The target was a GIY-YIG domain-containing protein from Alphaproteobacteria.

Target sequence: MSANKQWFVYVLINQNGDCYTGVTLDDTPDRRLAEHNGERPGGAKYTRTRGPWEVLYVENGFSERGKAQSREAQIKKDRKFKSLLKLHRV

Starting nanobody, numbered sequentially along the chain: QVQLQESGGGLVQAGGSLRLSCTTSGFTFSNYTLSWFRQAPGEEREFVGAIIMIFDRTDYADSVKGRFTISRDNAKNTFYLQMNSLKTEDTAVYYCAAARGYIRRYRNPEIYEYWGQGTQVTVSS

Predicted starting complex, target first:
């Protein structure tokens, strides 16, 4: 289990079209999604009160935390990328 | 620079089989969603199937489920579409496509950044 852990950058979306971008170290992002949905302890206050959330995007392939955090920051500011991800919420 | 190249298309009799290949370069294969689409004349591009590498999960359009199978050879940076029990309605140009990571809307062609040039599959009755 622990040998398969990876850094993930993810984007979540809720029914209102709000996005949340985060980073996690795990073998899949599923535990972190459950935390954000209030199904497990540990989610951010913002996300626990604005659910339910679905995974819109996940990215891996980061050699270290800092690279994942840099990508997270890039995605948070990239309106065109997030618009592309949302195209089919209508 | 990212490139995708399809091969293995051709003419085949209904009930027959064909295997398409998509050779990729310029990206880390295991970090992508890799998909097959097809387009018949006068039609929009239609989702056929995908392999989501990050989750090691496959998904198929209902029209091909049970007949088509996606597989991969990571060492060759190549993924495949094995098409069995072919029907005349499977006649189309088949395209491979790639998008980084996992995007929930992977059945929609608009989310794919990289495309092959297409290979013709013709199924005769």
């Amino acid at each position: 289990m622990s040998a398969n852990k990876q850094w993930f950058v993810y984007v979540l979306i809720n029914q209102n079209g709000d996005c949340y971008t985060g980073v996690t170290l795990d073998d899949t992002p599923d535990r972190r999604l459950a935390e954000h949905n209030g199904e497990r302890p540990g989610g951010a206050k913002y996300t626990r009160t604005r659910g339910p959330w679905e995974v819109l995007y996940v990215e891996n392939g980061f050699s270290e935390r800092g690279k994942a955090q840099s990508r997270e920051a890039q995605i948070k500011k990239d309106r065109k990328f997030k618009s592309l991800l949302k195209l089919h919420r209508v | 620079q990212v490139q995708l190249q399809e091969s293995g298309g051709g003419l085949v009799q209904a009930g027959g089989s064909l295997r398409l290949s998509c050779t990729t370069s310029g990206f880390t294969f295991s970090n992508y969603t890799l998909s097959w689409f097809r387009q018949a004349p006068g039609e929009e591009r239609e989702f056929v199937g995908a392999i989501i590498m990050i989750f090691d999960r496959t998904d198929y359009a209902d029209s091909v489920k049970g007949r088509f199978t996606i597989s991969r050879d990571n060492a060759k940076n190549t993924f495949y579409l094995q098409m069995n029990s072919l029907k005349t309605e499977d006649t189309a140009v088949y395209y491979c496509a790639a998008a980084r990571g996992y995007i929930r809307r992977y059945r929609n062609p608009e989310i794919y950044e990289y495309w092959g040039q297409g290979t013709q599959v013709t199924v005769s009755s």

All structures and binding effects here were computed rather than measured, and experiments might show otherwise.

The first trial made two replacements in the binder, S30->P in CDR1 and F55->E in CDR2. Their predicted effect on binding was strongly unfavorable. S30 had grazed target N60, and F55 had rested against target P29. The variant could not be placed reliably on the target. Putting a charge on a nonpolar contact or stiffening CDR1 could each have done harm, and the starting design remained the parent.

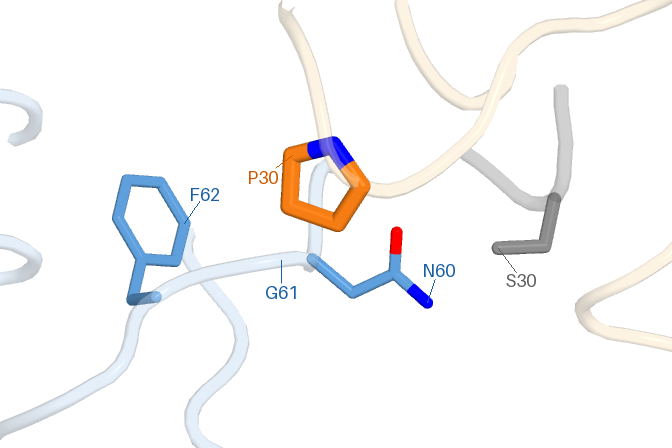
S30->P overlaid on the parent's pose near target N60, G61 and F62, with the old side chain gray, the new one orange and target residues blue. In every panel, a dashed line is a polar contact in that particular model; the text follows the consensus of the predictions, so the two can differ.

With R105->G in CDR3, the second trial, the binder was expected to bind more avidly. The arginine had only brushed target helix residues L85 and H88. Glycine stayed marginally in touch with H88, while binder F55 gained packing against target V58. Removing a long side chain that contributed little may have let the binder settle better. This variant became the parent.

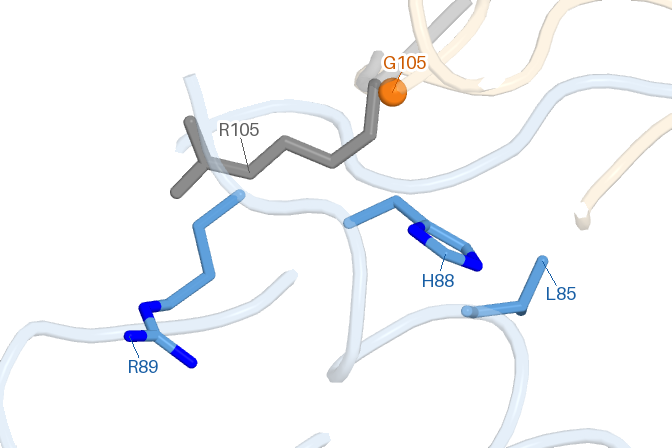
R105->G beside target L85, H88 and R89.

Modelled affinity following I54->M in CDR2 and Y102->W in CDR3, the third trial, turned out about unchanged. Tryptophan kept the backbone hydrogen bond to target V58 and extended the packing from target V55 and V58 to L56 and Y57. Methionine exchanged target F8 for E59, and binder F55 lost target V58. Gains and losses may have cancelled, and neither replacement was kept.

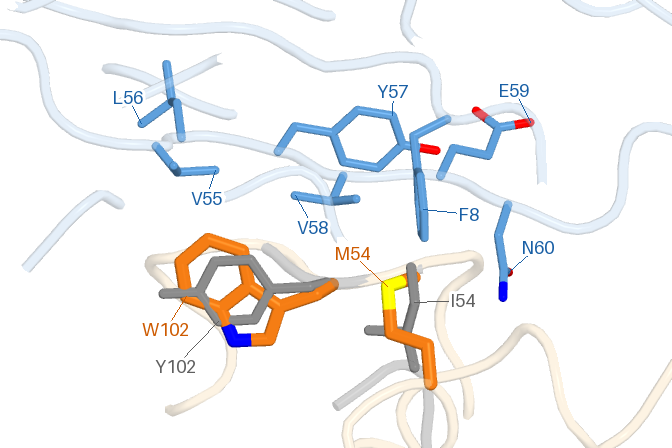
Y102->W and I54->M with target F8 and V55 through N60.

The fourth trial combined I52->N in CDR2 with N108->S in CDR3, and the variant was predicted to bind more strongly than the parent. Binder position 52 had no stable target contact before or after, while position 108 moved from target H88 to R89. Binder N31 gained a hydrogen bond to target N60, although I54 and Y102 lost packing on target F8 and V58, respectively. Neither replacement could be credited alone, and both were carried forward.

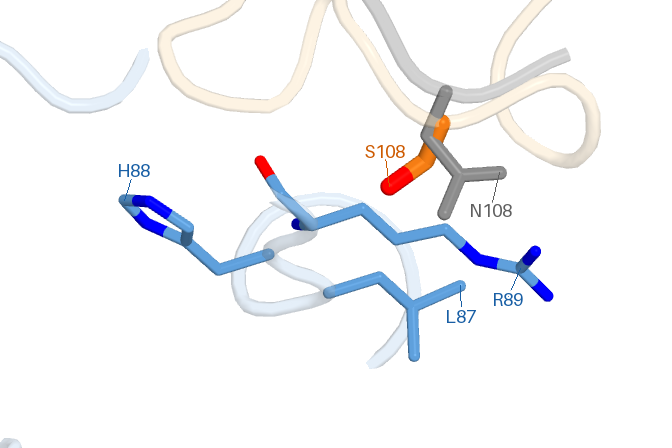
N108->S near target L87, H88 and R89.

In the fifth trial, the computed effect of Y102->T and E110->R, both in CDR3, was severely unfavorable. Y102 had lain against target V55 and paired its backbone with target V58, and E110 had formed a salt bridge with target R89. No dependable binding geometry emerged for the variant. Loss of the ring, repulsion from the reversed charge, or both could have been responsible. The parent was retained.

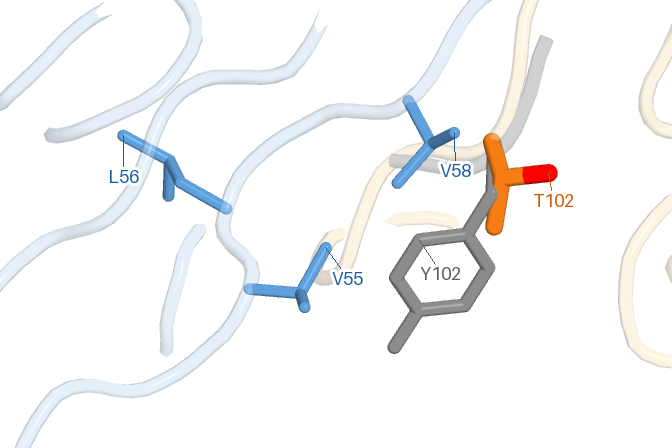
Y102->T with target V55, L56 and V58.

With I103->W in CDR3, the sixth trial, the binder was predicted to hold the target more tightly. Isoleucine had contacted Y57 on the target's strand and L85 on its helix. Tryptophan kept both and also reached target F81, suggesting that the larger ring filled this hydrophobic site better. Elsewhere, binder S30 gained a backbone hydrogen bond to target N60, and I54 and F55 picked up target F8 and D30, respectively, while R104 lost its salt bridge with target E54. The variant became the parent.

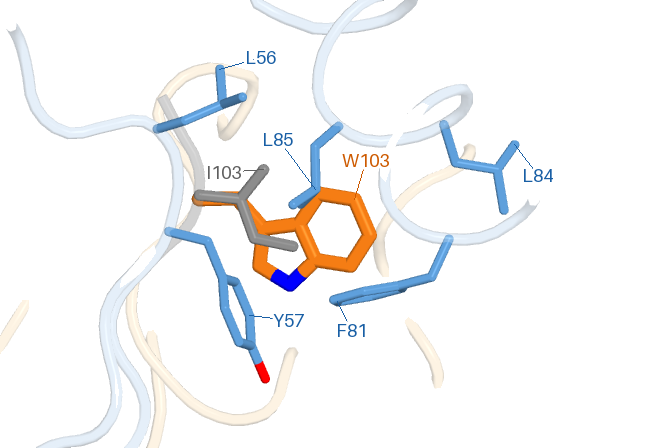
I103->W among target Y57, F81, L84 and L85.

Predicted affinity after E110->Y, the seventh trial, came out essentially the same. Glutamate leaned on target H88 in this parent, and tyrosine did likewise, so the contact apparently did not require a negative charge. The replacement was not adopted.

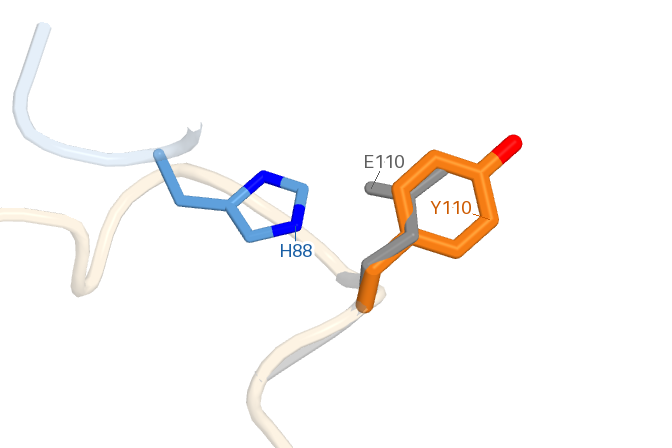
E110->Y next to target H88.

The eighth trial assessed R104->Y in CDR3, and the variant was modelled as binding far less strongly than the parent. Tyrosine preserved the backbone hydrogen bond with target L56 and the packing against target L56 and R89. Only the bond from binder S30 to target N60 disappeared, so the contacts did not explain the size of the drop. The parent kept R104.

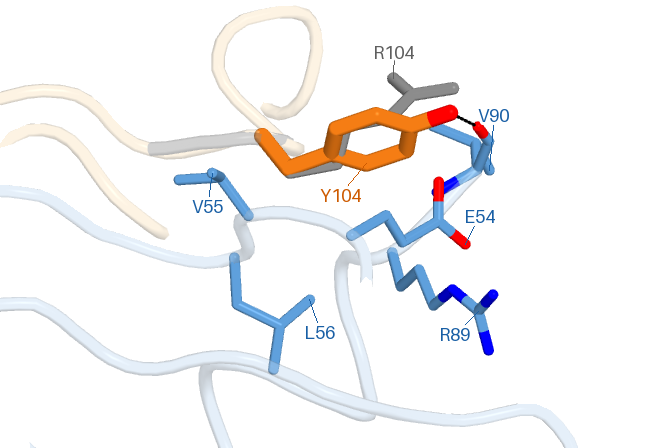
R104->Y with target E54, L56 and R89.

For Y102->Q, the ninth trial, the predicted effect on binding was strongly unfavorable. Glutamine still touched target V58 and paired with its backbone, but no longer covered target V55. Binder R100 also lost its packing on target E59 and its hydrogen bond to target N60. A flexible polar side chain was probably a poor substitute for a ring across these two valines, and Y102 stayed.

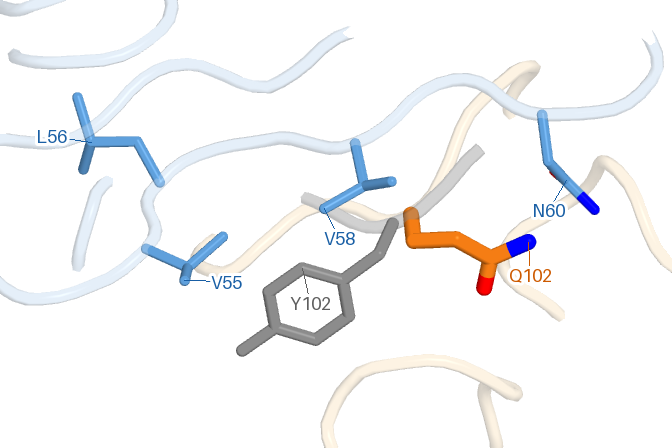
Y102->Q with target V55, L56, V58 and N60.

With N31->D in CDR1 and S108->V in CDR3, the tenth trial, the binder was expected to bind much as before. Aspartate turned a glancing contact with target N60 into a hydrogen bond. Valine gave up serine's hydrogen bond to target H88 but packed against both L87 and H88. Binder R104 gained bonds to target E54 and K86, while binder S30, I54 and E110 each lost an interaction. These exchanges seemed to balance, and the parent stood.

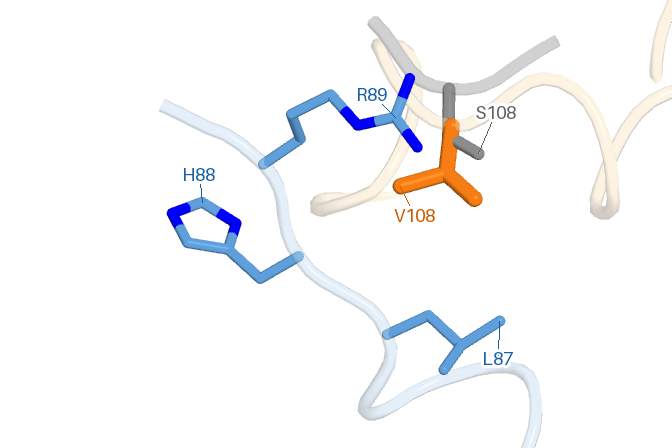
S108->V near target L87, H88 and R89.

Computed affinity following W103->Y, the eleventh trial, turned out lower. Like the earlier isoleucine, tyrosine contacted target Y57 and L85 but missed F81. The contacts that binder S30, I54 and F55 had gained with tryptophan also vanished, and new ones to target E54 and R89 did not compensate. The site appeared to reward tryptophan's reach more than aromatic character alone, and W103 remained.

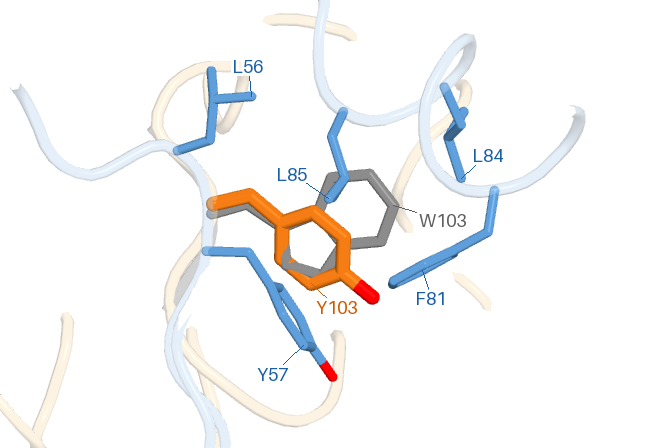
W103->Y among target Y57, F81, L84 and L85.

The N31->I variant of the twelfth trial was predicted to bind about as strongly as the parent. Asparagine had skimmed target loop residues N60 and G61. Isoleucine sat more firmly against N60, but binder R100 lost its packing on target E59. Position 31 seemed peripheral and tolerant, and the replacement was not kept.

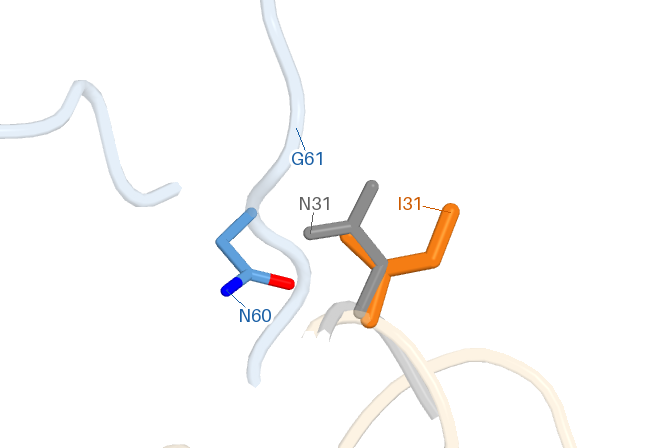
N31->I beside target N60 and G61.

The modelled effect of R104->G, the thirteenth trial, was sharply unfavorable. The backbone hydrogen bond with target L56 survived, but packing on target L56 and R89 was lost, as was that of binder S108 on target H88. Since tyrosine had also fared badly here, lost bulk was unlikely to be the whole reason. Positive charge near target E54 may have mattered, although the parent showed no steady salt bridge there. R104 was again retained.

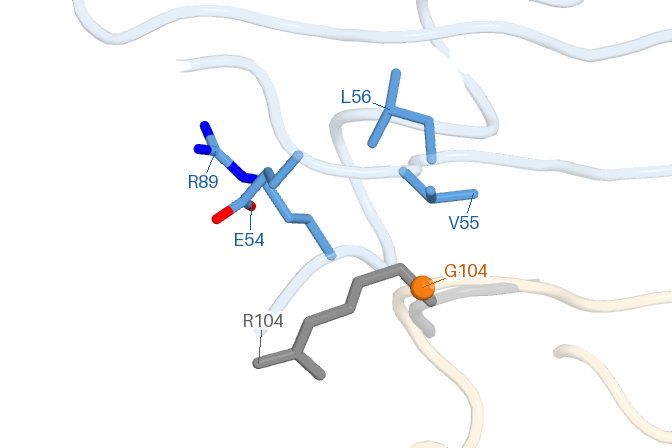
R104->G with target E54, V55, L56 and R89.

With N31->Q in CDR1 and G101->Y in CDR3, the fourteenth trial, the binder was expected to bind far less avidly. Glutamine made no lasting contact. Where glycine had lightly touched target V58 and E59, tyrosine pressed against target P29, V55 and V58 and hydrogen-bonded to D30. The binder shifted, and its I54 came away from target F8, P29 and V58. Crowding by the ring was a plausible cause, though the two replacements were not separated. Neither was kept.

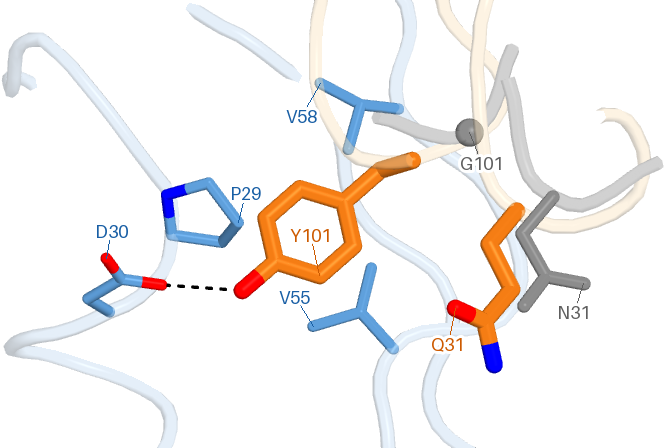
G101->Y and N31->Q, with the parent overlaid on the new pose and target P29, D30, V55 and V58 drawn.

Predicted affinity following G101->S alone, the fifteenth trial, was much lower. Serine contacted target Y57 and E59, but the binder again moved. Its R100 lost both packing and the salt bridge with target E59, and its S108 lost packing on target H88. Even a small side chain seemed disruptive, perhaps for lack of room or because the loop needed glycine's backbone freedom. G101 stayed.

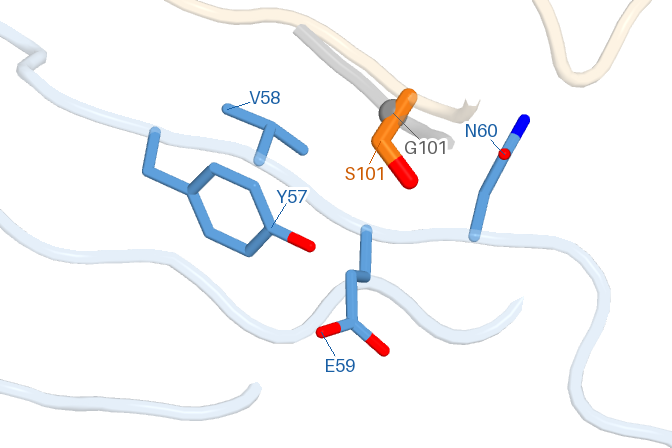
G101->S beside target Y57 through N60.

The sixteenth trial assessed G105->D, and the variant was computed to bind less strongly than the parent. Aspartate added only a faint contact with target L85 to glycine's faint ones with H88 and R89. Binder E110 and I111 both came off target H88, although R104 regained its salt bridge with target E54. Glycine had now outperformed both charges, which suggested that small size or flexibility mattered here. The parent was unchanged.

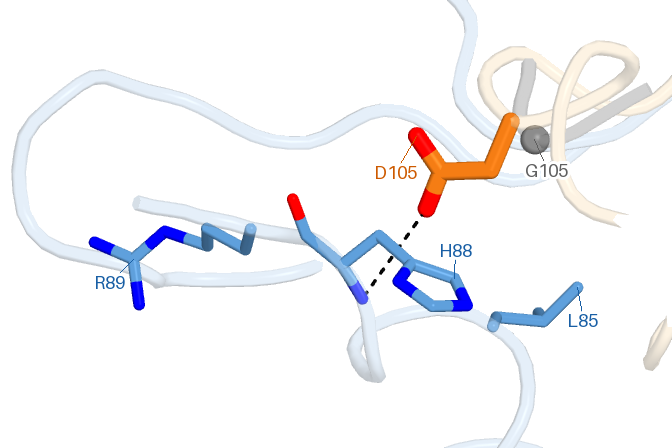
G105->D beside target L85, H88 and R89.

For R100->K in CDR3, the seventeenth trial, the predicted effect on binding was roughly null. Lysine still lay against target E59, but lacked arginine's salt bridge to it and its hydrogen bond to the backbone of target N60. Binder S30 also lost its bond to N60. A long, positive side chain may have been sufficient without those specific bonds. The replacement was not adopted.

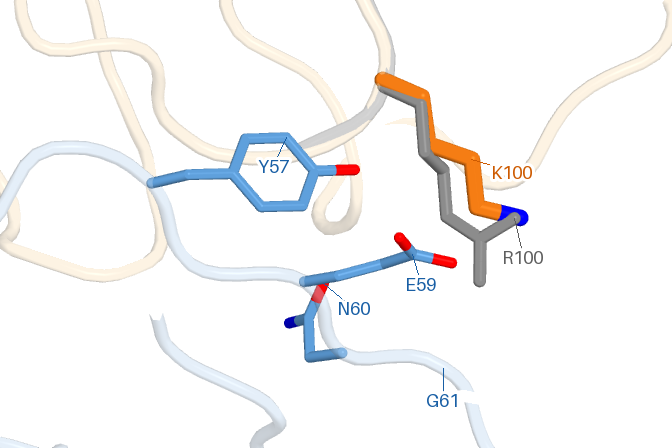
R100->K with target Y57, E59, N60 and G61.

The best design overall came from the sixth trial. It carried I52->N, I103->W, R105->G and N108->S, had a confidently modelled interface, and was predicted to bind far better than the start.

Final sequence: QVQLQESGGGLVQAGGSLRLSCTTSGFTFSNYTLSWFRQAPGEEREFVGAINMIFDRTDYADSVKGRFTISRDNAKNTFYLQMNSLKTEDTAVYYCAAARGYWRGYRSPEIYEYWGQGTQVTVSS

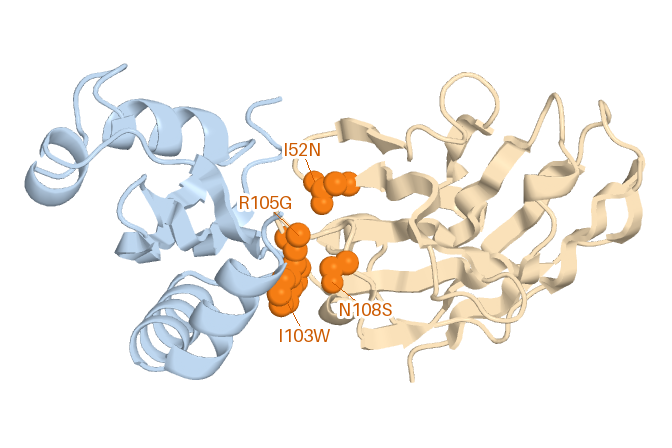
The whole final complex, with the target pale blue, the binder pale orange and side chains that differ from the start as orange spheres.

The predictions favored a binder whose CDR3 paired its backbone with the target strand at L56 and V58, through binder positions 104 and 102. That pairing alone was not enough. They also favored an aromatic ring at 102 over target V55 and V58, tryptophan at 103 reaching target Y57, F81 and L85, arginine at 104, and glycine at both 101 and 105. Around this core, hydrophobic binder residues 54 and 55 covered the target patch of F8, P29 and V58, and arginine or lysine at 100 lay against target E59. Binder positions 31, 108 and 110 accepted some quite different side chains with little predicted change. The replacements to avoid were a side chain at 101, a charge at 105, a nonaromatic polar residue at 102, a smaller residue at 103 and loss of arginine at 104, along with the pairing of S30->P and F55->E.